# A nanobody interface on a BolA family transcriptional regulator

The target, a BolA family transcriptional regulator from unclassified Gammaproteobacteria: MNDGDLIRERLLQAFAPTYLQVIDESEQHIGHAGYQGGGKHFAIMIASEAFKDLDRVSIHRKIYAVLSDRMPHAIHALRITVIKD

The starting binder, a nanobody of 125 residues: QVQLVESGGGVVQTGDSLMLSCTVSGHTSSIYLMGWFRQTPRKQREFVAAIYRSVNVKIYGNSVKGRFTVSRDNAKNMVYLRMNSLKPEDTAVYFCAVQTNRDVYVKNPGQYDYWGQGTQVTVSS

In silico complex, binder last:
């Protein structure tokens, strides 16, 4: 299972999203953190009823917490966009 | 390359329960998300419920939450919709549908690649 698939599975389990896109952006960062045989860069676009009434800082913290055991080694950077659906 | 056949529709009374089944055949390993929609005359298809194939995650439309349960049996390639506490407003043609794309938009019928023919559910007062 690649890291993108792992991210998708964890976000599905944690937030039951109604919209989810996970994009591996690591090729854009070859020669930086991702090149050292280390972490990858991912973009996440996500909508969930679980985010209702939460501010963006709280939502970002929840997403990072779901993935924290993979950071910074496997997942070096996340770019998170919360979608209103 | 994926075919879906719904069954279990019929005429029932207000307050009754009914279970719909969807038989999925063909290239089933490509399926990511399995959903139910319903349609009444002159209205757009309404999202009812969906379940992911690989994880036990379920999403419900607001009008059916708490009354309907979606489930699946991947070994038999079946998707189910148990409908409890049925109301006349649940009268519709119910469609089973699947997405094969991992970029998910659960409630948008345009994201579903394959559709069944539908089964009629009629709830009498």
């Amino acid at each position: 299972m690649n890291d993108g698939d792992l991210i998708r599975e964890r976000l599905l389990q944690a937030f039951a999203p109604t919209y989810l896109q996970v994009i591996d952006e690591s090729e854009q960062h070859i020669g930086h953190a991702g090149y050292q045989g280390g972490g990858k860069h991912f973009a996440i676009m996500i909508a969930s009823e679980a985010f209702k009434d939460l501010d963006r800082v709280s939502i970002h913290r929840k997403i990072y917490a779901v993935l924290s055991d993979r950071m910074p080694h496997a997942i070096h950077a996340l770019r998170i966009t919360v979608i209103k659906d | 390359q994926v075919q879906l056949v719904e069954s279990g529709g019929g005429v029932v009374q207000t307050g009754d329960s009914l279970m719909l089944s969807c038989t999925v055949s063909g290239h089933t390993s490509s399926i990511y998300l399995m959903g139910w929609f319903r349609q009444t005359p002159r209205k757009q298809r309404e999202f009812v419920a969906a379940i992911y194939r690989s994880v036990n995650v379920k999403i419900y439309g607001n009008s059916v939450k708490g009354r309907f349960t979606v489930s699946r049996d991947n070994a038999k390639n079946m998707v189910y919709l148990r409908m409890n506490s049925l109301k006349p407003e649940d009268t519709a043609v119910y469609f089973c549908a699947v997405q094969t794309n991992r970029d998910v938009y659960v409630k948008n019928p345009g994201q579903y690649d394959y559709w069944g023919q539908g089964t009629q559910v009629t709830v009498s007062s």

The site spans a target helix bearing D5, R8, E9, L12 and Q13, a loop at A16 and P17, and a strand from T18 to V22. In the starting binder, CDR2 residues Y52, V55, V57 and I59 cover the helix and loop. From CDR3, R102 pairs with target D5, D103 and Y105 rest against target Q21 and Y19, and V104 and V106 form backbone hydrogen bonds with target L20 and T18.

Every structure and binding outcome here is computed, not measured. Numbering is sequential along each chain and follows no antibody scheme. All mutations are in the binder, and each mutant is built on and compared with the current lead, initially the starting design.

## CDR3 along the target strand

Should the binder carry I31V+Y105R, its affinity is predicted to rise. Like the tyrosine, R105 lies against target Y19, but it adds a hydrogen bond to that residue, while I59 loosens from target A16. Position 31 in CDR1 makes no lasting contact in either form, so the new bond is a plausible but unisolated cause. This mutant becomes the current lead.

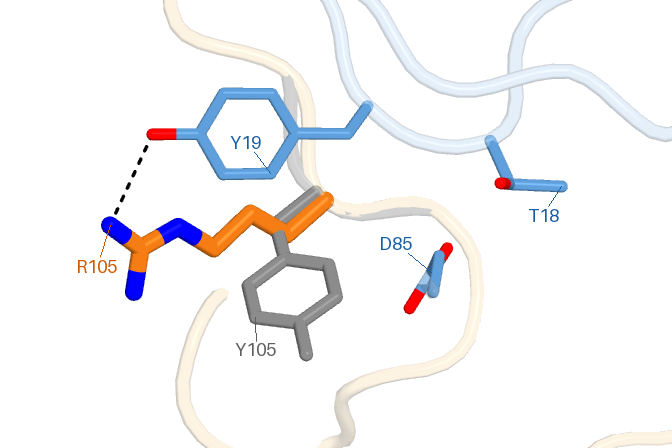
Y105R beside target T18, Y19 and D85, with the old side chain gray, the new one orange and target residues blue. Here and below, any dashes link polar atoms that lie close in one sampled model; the description keeps to bonds found in a majority of the models.

As long as I59T+V104T is included, the binder is expected to underperform the current lead. Position 59 only grazes the target before and after, but T104 loses the backbone hydrogen bond to target L20. A new salt bridge between R105 and target D85 apparently fails to compensate for the looser strand pairing.

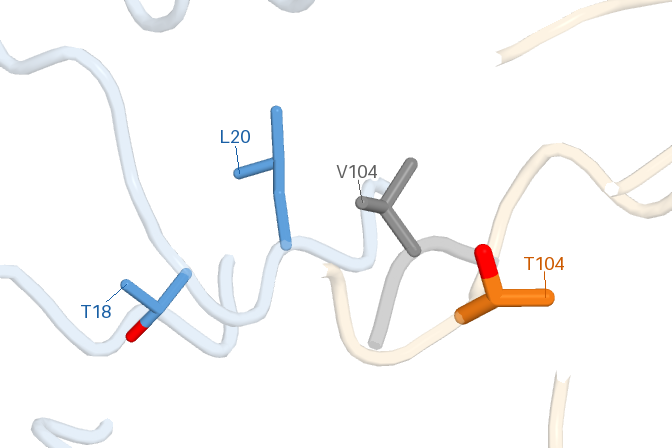
V104T beside target T18 and L20.

The R102K+V104F mutant shows reduced predicted binding. K102 keeps the salt bridge to target D5 and stays near the like charge of target R8. F104 retains the backbone bond and adds packing against target L12 and L20. These contacts do not explain the decline, and the pair is dropped.

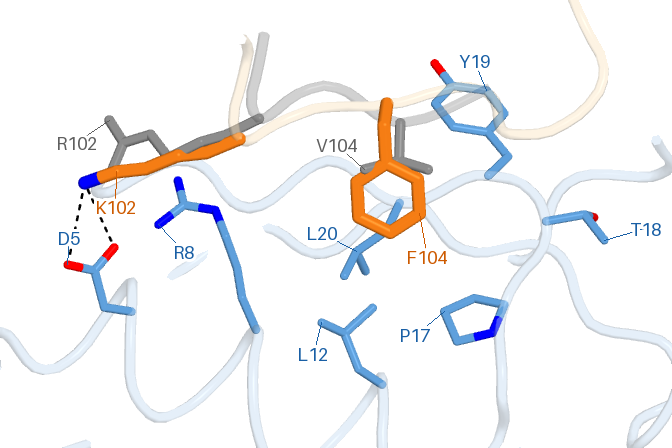
R102K+V104F among target D5, R8, L12 and L20.

## CDR2 and CDR3 around the target helix

Should the binder carry V55K+R105L, its predicted affinity falls sharply. In the current lead, V55 sits against target E9, L12 and Q13, and R105 hydrogen-bonds to target Y19; the mutant cannot be placed reliably at all. Lysine may fit poorly beside the target's leucine, and the L105 side chain cannot hydrogen-bond, but either mutation could be responsible.

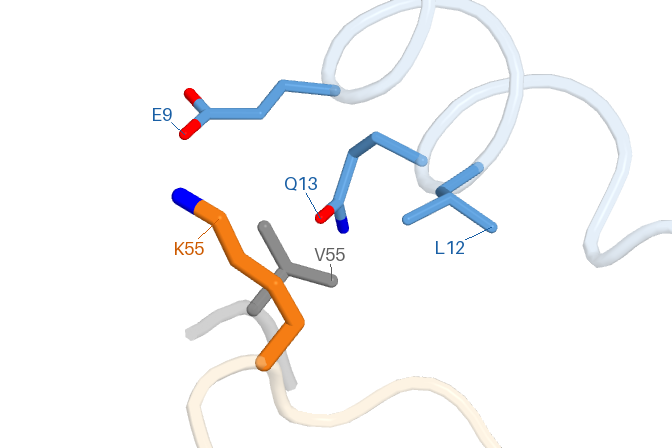
V55K with target E9, L12 and Q13.

With N56G+R102K included, the binder is predicted to outbind the current lead, which it replaces. K102 still bridges to target D5 and leans on target R8, now without a close approach of like charges, and I59 settles back onto target A16. Position 56 makes no stable contact before or after, though glycine may let CDR2 turn more easily. Since R102K also appeared in a poorer mutant, lysine alone cannot claim the gain.

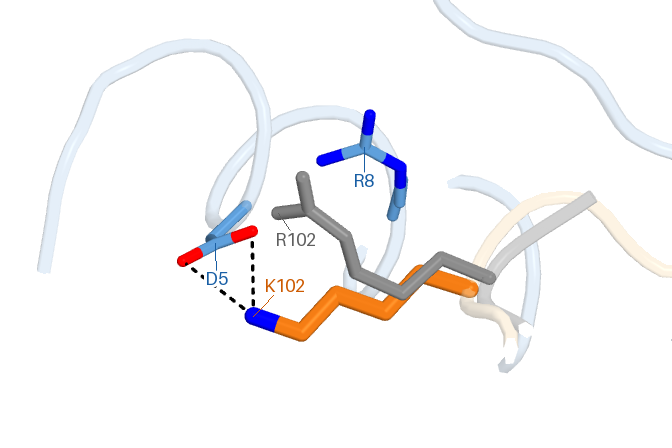
R102K beside target D5 and R8.

The K102R+V104R mutant shows improved binding in the model. The restored R102 keeps the bridge to target D5, although its charge again lies near target R8. R104 gives up the backbone bond and packing with target L20 and merely brushes target T18 and Y19.

The gains lie elsewhere: R105 and K107 form salt bridges with target D85 and E49, and V57 reaches target L12, while V55 leaves target Q13. This suggests that the interface shifts to favor charge pairing beyond the strand. Both mutations pass into the current lead.

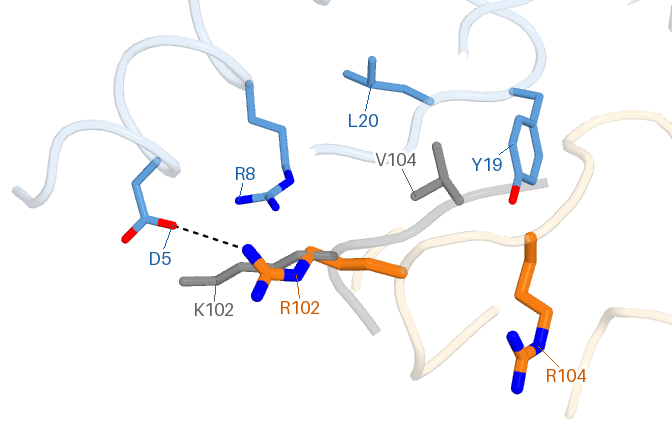
K102R+V104R with target D5, R8, Y19 and L20.

## The target's C-terminal end

Should the binder carry R105Y+Q111A, its affinity is expected to hold steady. R105 bonds to the backbone of target K84 and pairs with target D85, whereas tyrosine lies against target Y19 and D85. Position 111 has no lasting contact either way, and V57 loses target L12. Aromatic packing seems able to stand in for the polar contacts here, but the current lead is retained.

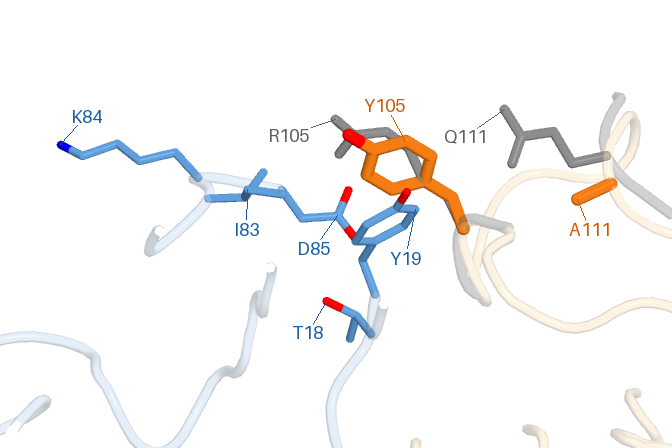
R105Y+Q111A with target Y19, I83, K84 and D85.

## Binder positions 52 and 104

As long as Y52L+R104I is included, the binder is predicted to fall far behind the current lead. L52 still touches target L12 but has no hydroxyl to bond with the backbone of target P17. I104 contacts target L12 and recovers the backbone bond to target L20, and K107 meets target T18. However, V55 and I59 lose target L12 and T18 respectively, so a weaker CDR2 grip may outweigh the CDR3 additions.

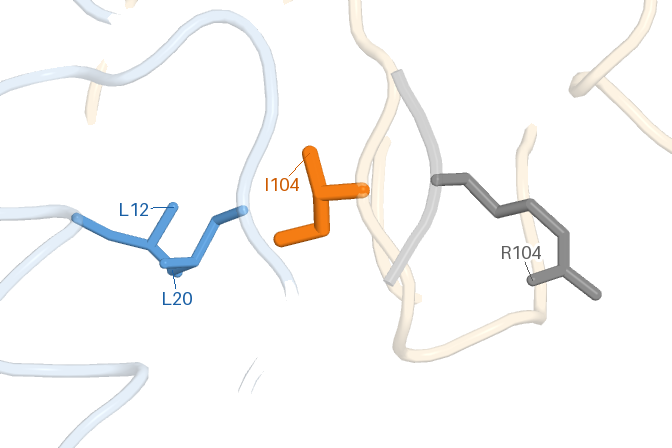
R104I near target L12 and L20, with the old binder laid onto the new pose.

The Y52R+R104E mutant shows greatly reduced predicted binding, and no dependable bound arrangement emerges. It puts a charge where the tyrosine ring covered target L12 and reverses the charge at the lightly engaged position 104. Either could be disruptive, but there are no reliable new contacts to judge by.

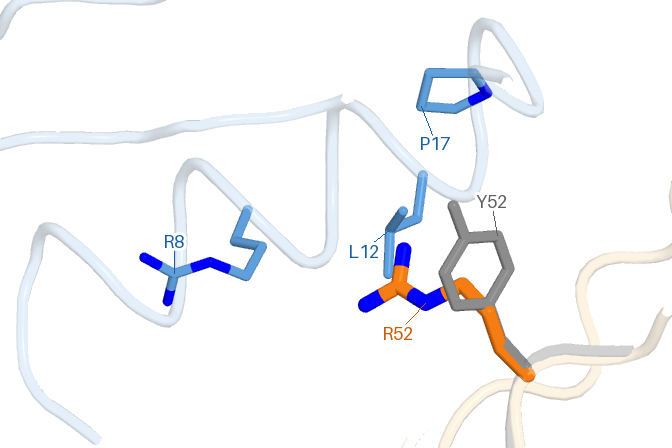
Y52R near target R8, L12 and P17, with the mutant laid onto the earlier design's pose.

## CDR3 from position 102 to 106

Should the binder carry D103G+R104E, its computed affinity falls. Glycine removes the side chain that rested on target Q21, while E104 lies against target Y19 and Q21 and bonds to the backbone of target L20. The cost may arise farther away, where Y52 loses its bond to target P17, I59 its packing on target T18, and K107 its bridge to target E49.

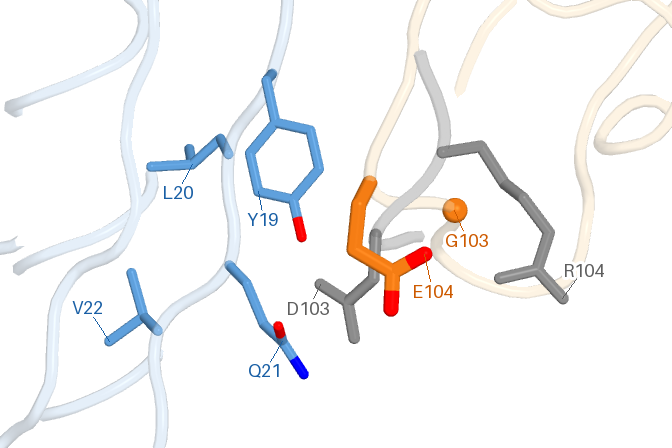
D103G+R104E along target Y19, L20, Q21 and V22.

With R105K+V106R included, the binder is expected to trail the current lead by a wide margin, and its placement becomes uncertain. V106 had both packed against target T18 and paired with its backbone, an arrangement that a long, charged arginine may not allow. Lysine may also reproduce the R105 bonds to target K84 and D85 poorly.

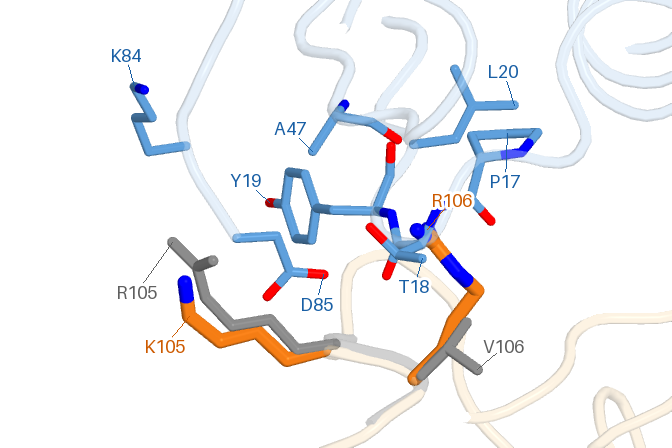
R105K+V106R near target T18, Y19, K84 and D85, with the mutant laid onto the earlier design's pose.

The R102W+D103S mutant shows weaker modelled binding. Tryptophan spreads over target R8, Q21 and V22 but forfeits the salt bridge to target D5. S103 stays against target Q21 and gains a backbone bond to target L20. The charge pair is plausibly worth more than these additions.

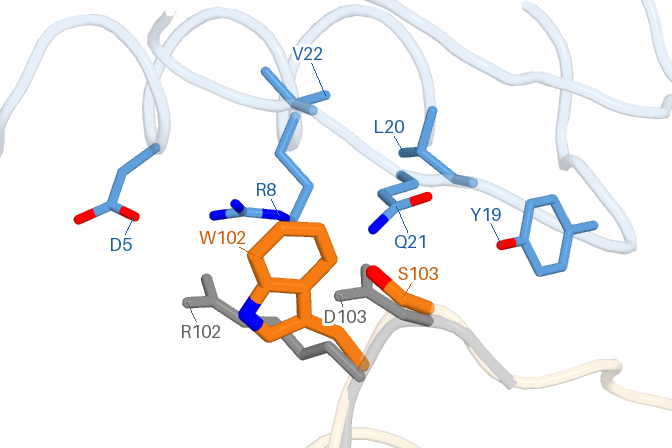
R102W+D103S with target D5, R8, L20, Q21 and V22.

## The surface around target L12

Should the binder carry V57T+I59A, its affinity is predicted to drop steeply. T57 keeps target L12 and A16 and bonds to the backbone of the former, but cedes target Q13 to V55. A59 no longer reaches target A16 and T18 as isoleucine did. Both mutations reduce nonpolar surface, which probably matters on this largely hydrophobic patch.

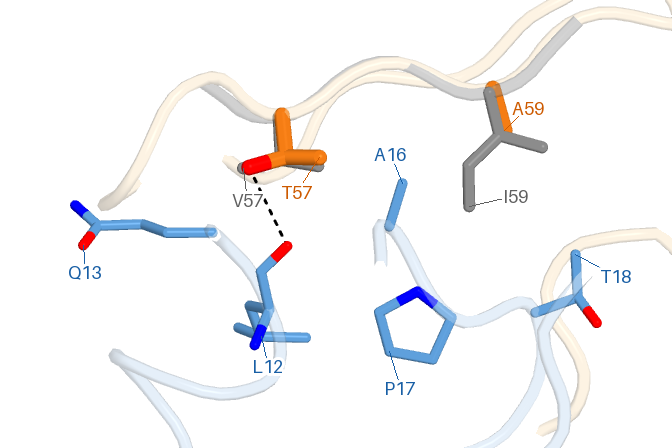
V57T+I59A against target L12, Q13, A16 and T18.

As long as V55T+R104V is included, the binder is expected to do far worse than the current lead. Threonine, similar to valine in size but more polar, keeps target E9 and loses target L12. V104 restores the backbone bond to target L20, while I59 leaves target T18 and K107 parts from target E49. The reversion may undo the earlier interface shift, so V55T cannot take all the blame.

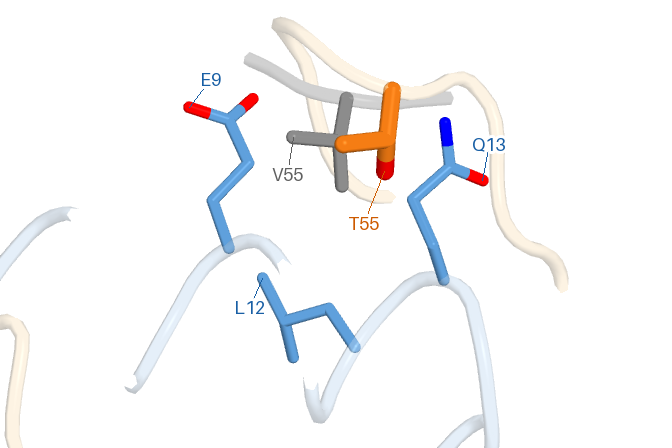
V55T beside target E9, L12 and Q13.

The Y32V+R102E mutant shows much weaker predicted binding and yields no trustworthy pose. Y32 in CDR1 only skimmed target R8 and L12, whereas R102 paired with target D5. Glutamate might suit target R8, but repulsion from target D5 is a likely penalty, and losing the tyrosine may also contribute.

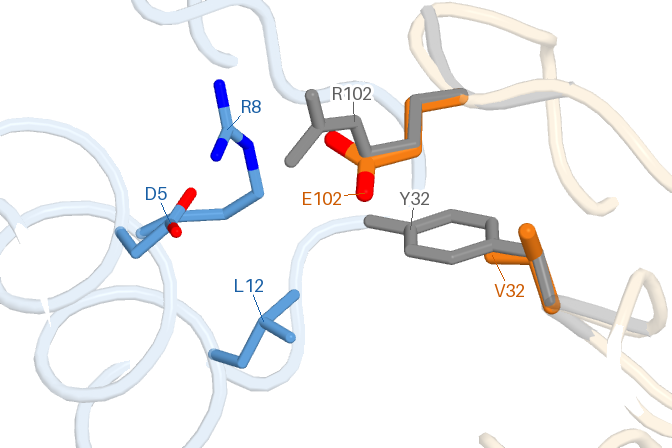
Y32V+R102E near target D5, R8 and L12, with the mutant laid onto the earlier design's pose.

Should the binder carry Y52T+R104F, its computed affinity falls a long way. T52 remains on target L12 without the bond to target P17, and I59 loses target T18. F104 contacts target L12 and pairs with the backbone of target L20. In addition, D103 bonds to the backbone of target V22, and V55 and K107 meet target Q13 and T18. As with Y52L+R104I, the added contacts do not appear to offset a disturbed CDR2.

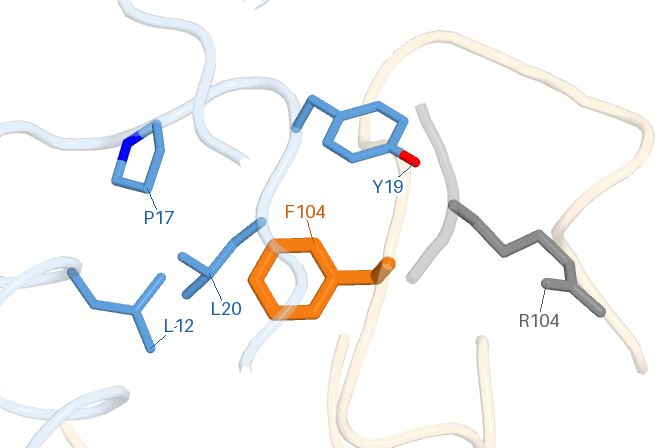
R104F with target L12, P17, Y19 and L20.

## The interface as a whole

The best design is the lead established by K102R+V104R. It differs from the start by I31V+N56G+V104R+Y105R, has a confidently modelled interface, and is predicted to bind far better.

Its sequence: QVQLVESGGGVVQTGDSLMLSCTVSGHTSSVYLMGWFRQTPRKQREFVAAIYRSVGVKIYGNSVKGRFTVSRDNAKNMVYLRMNSLKPEDTAVYFCAVQTNRDRRVKNPGQYDYWGQGTQVTVSS

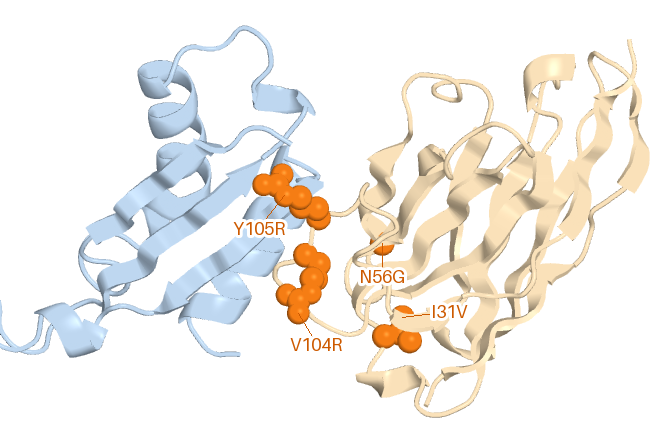
The whole final complex, with the target pale blue, the binder pale orange and side chains that differ from the start as orange spheres.

The predictions favor a nonpolar CDR2 face, with V55, V57 and I59 covering target L12, A16 and T18, and a tyrosine at 52 that both packs and bonds to the backbone of target P17. In CDR3, they favor positive side chains at 102 and 107, facing target D5 and E49, with D103 against target Q21 and a compact valine at 106 paired with target T18. Position 105 appears to accept either arginine, bridging to target D85, or tyrosine. Arginine at 104 accompanies the best arrangement despite little direct contact, and the backbone bond from that position to target L20 is dispensable.

The predictions disfavor polar or smaller replacements on the CDR2 face, removal of Y52, loss of the positive charge at 102, and a long charged residue at 106. They also give no reward to the mutants with added hydrophobic bulk at 104. Because all mutations came in pairs, each single-position preference is an inference, but together they favor keeping CDR2 packing and the flanking salt bridges over adding contacts along the target strand.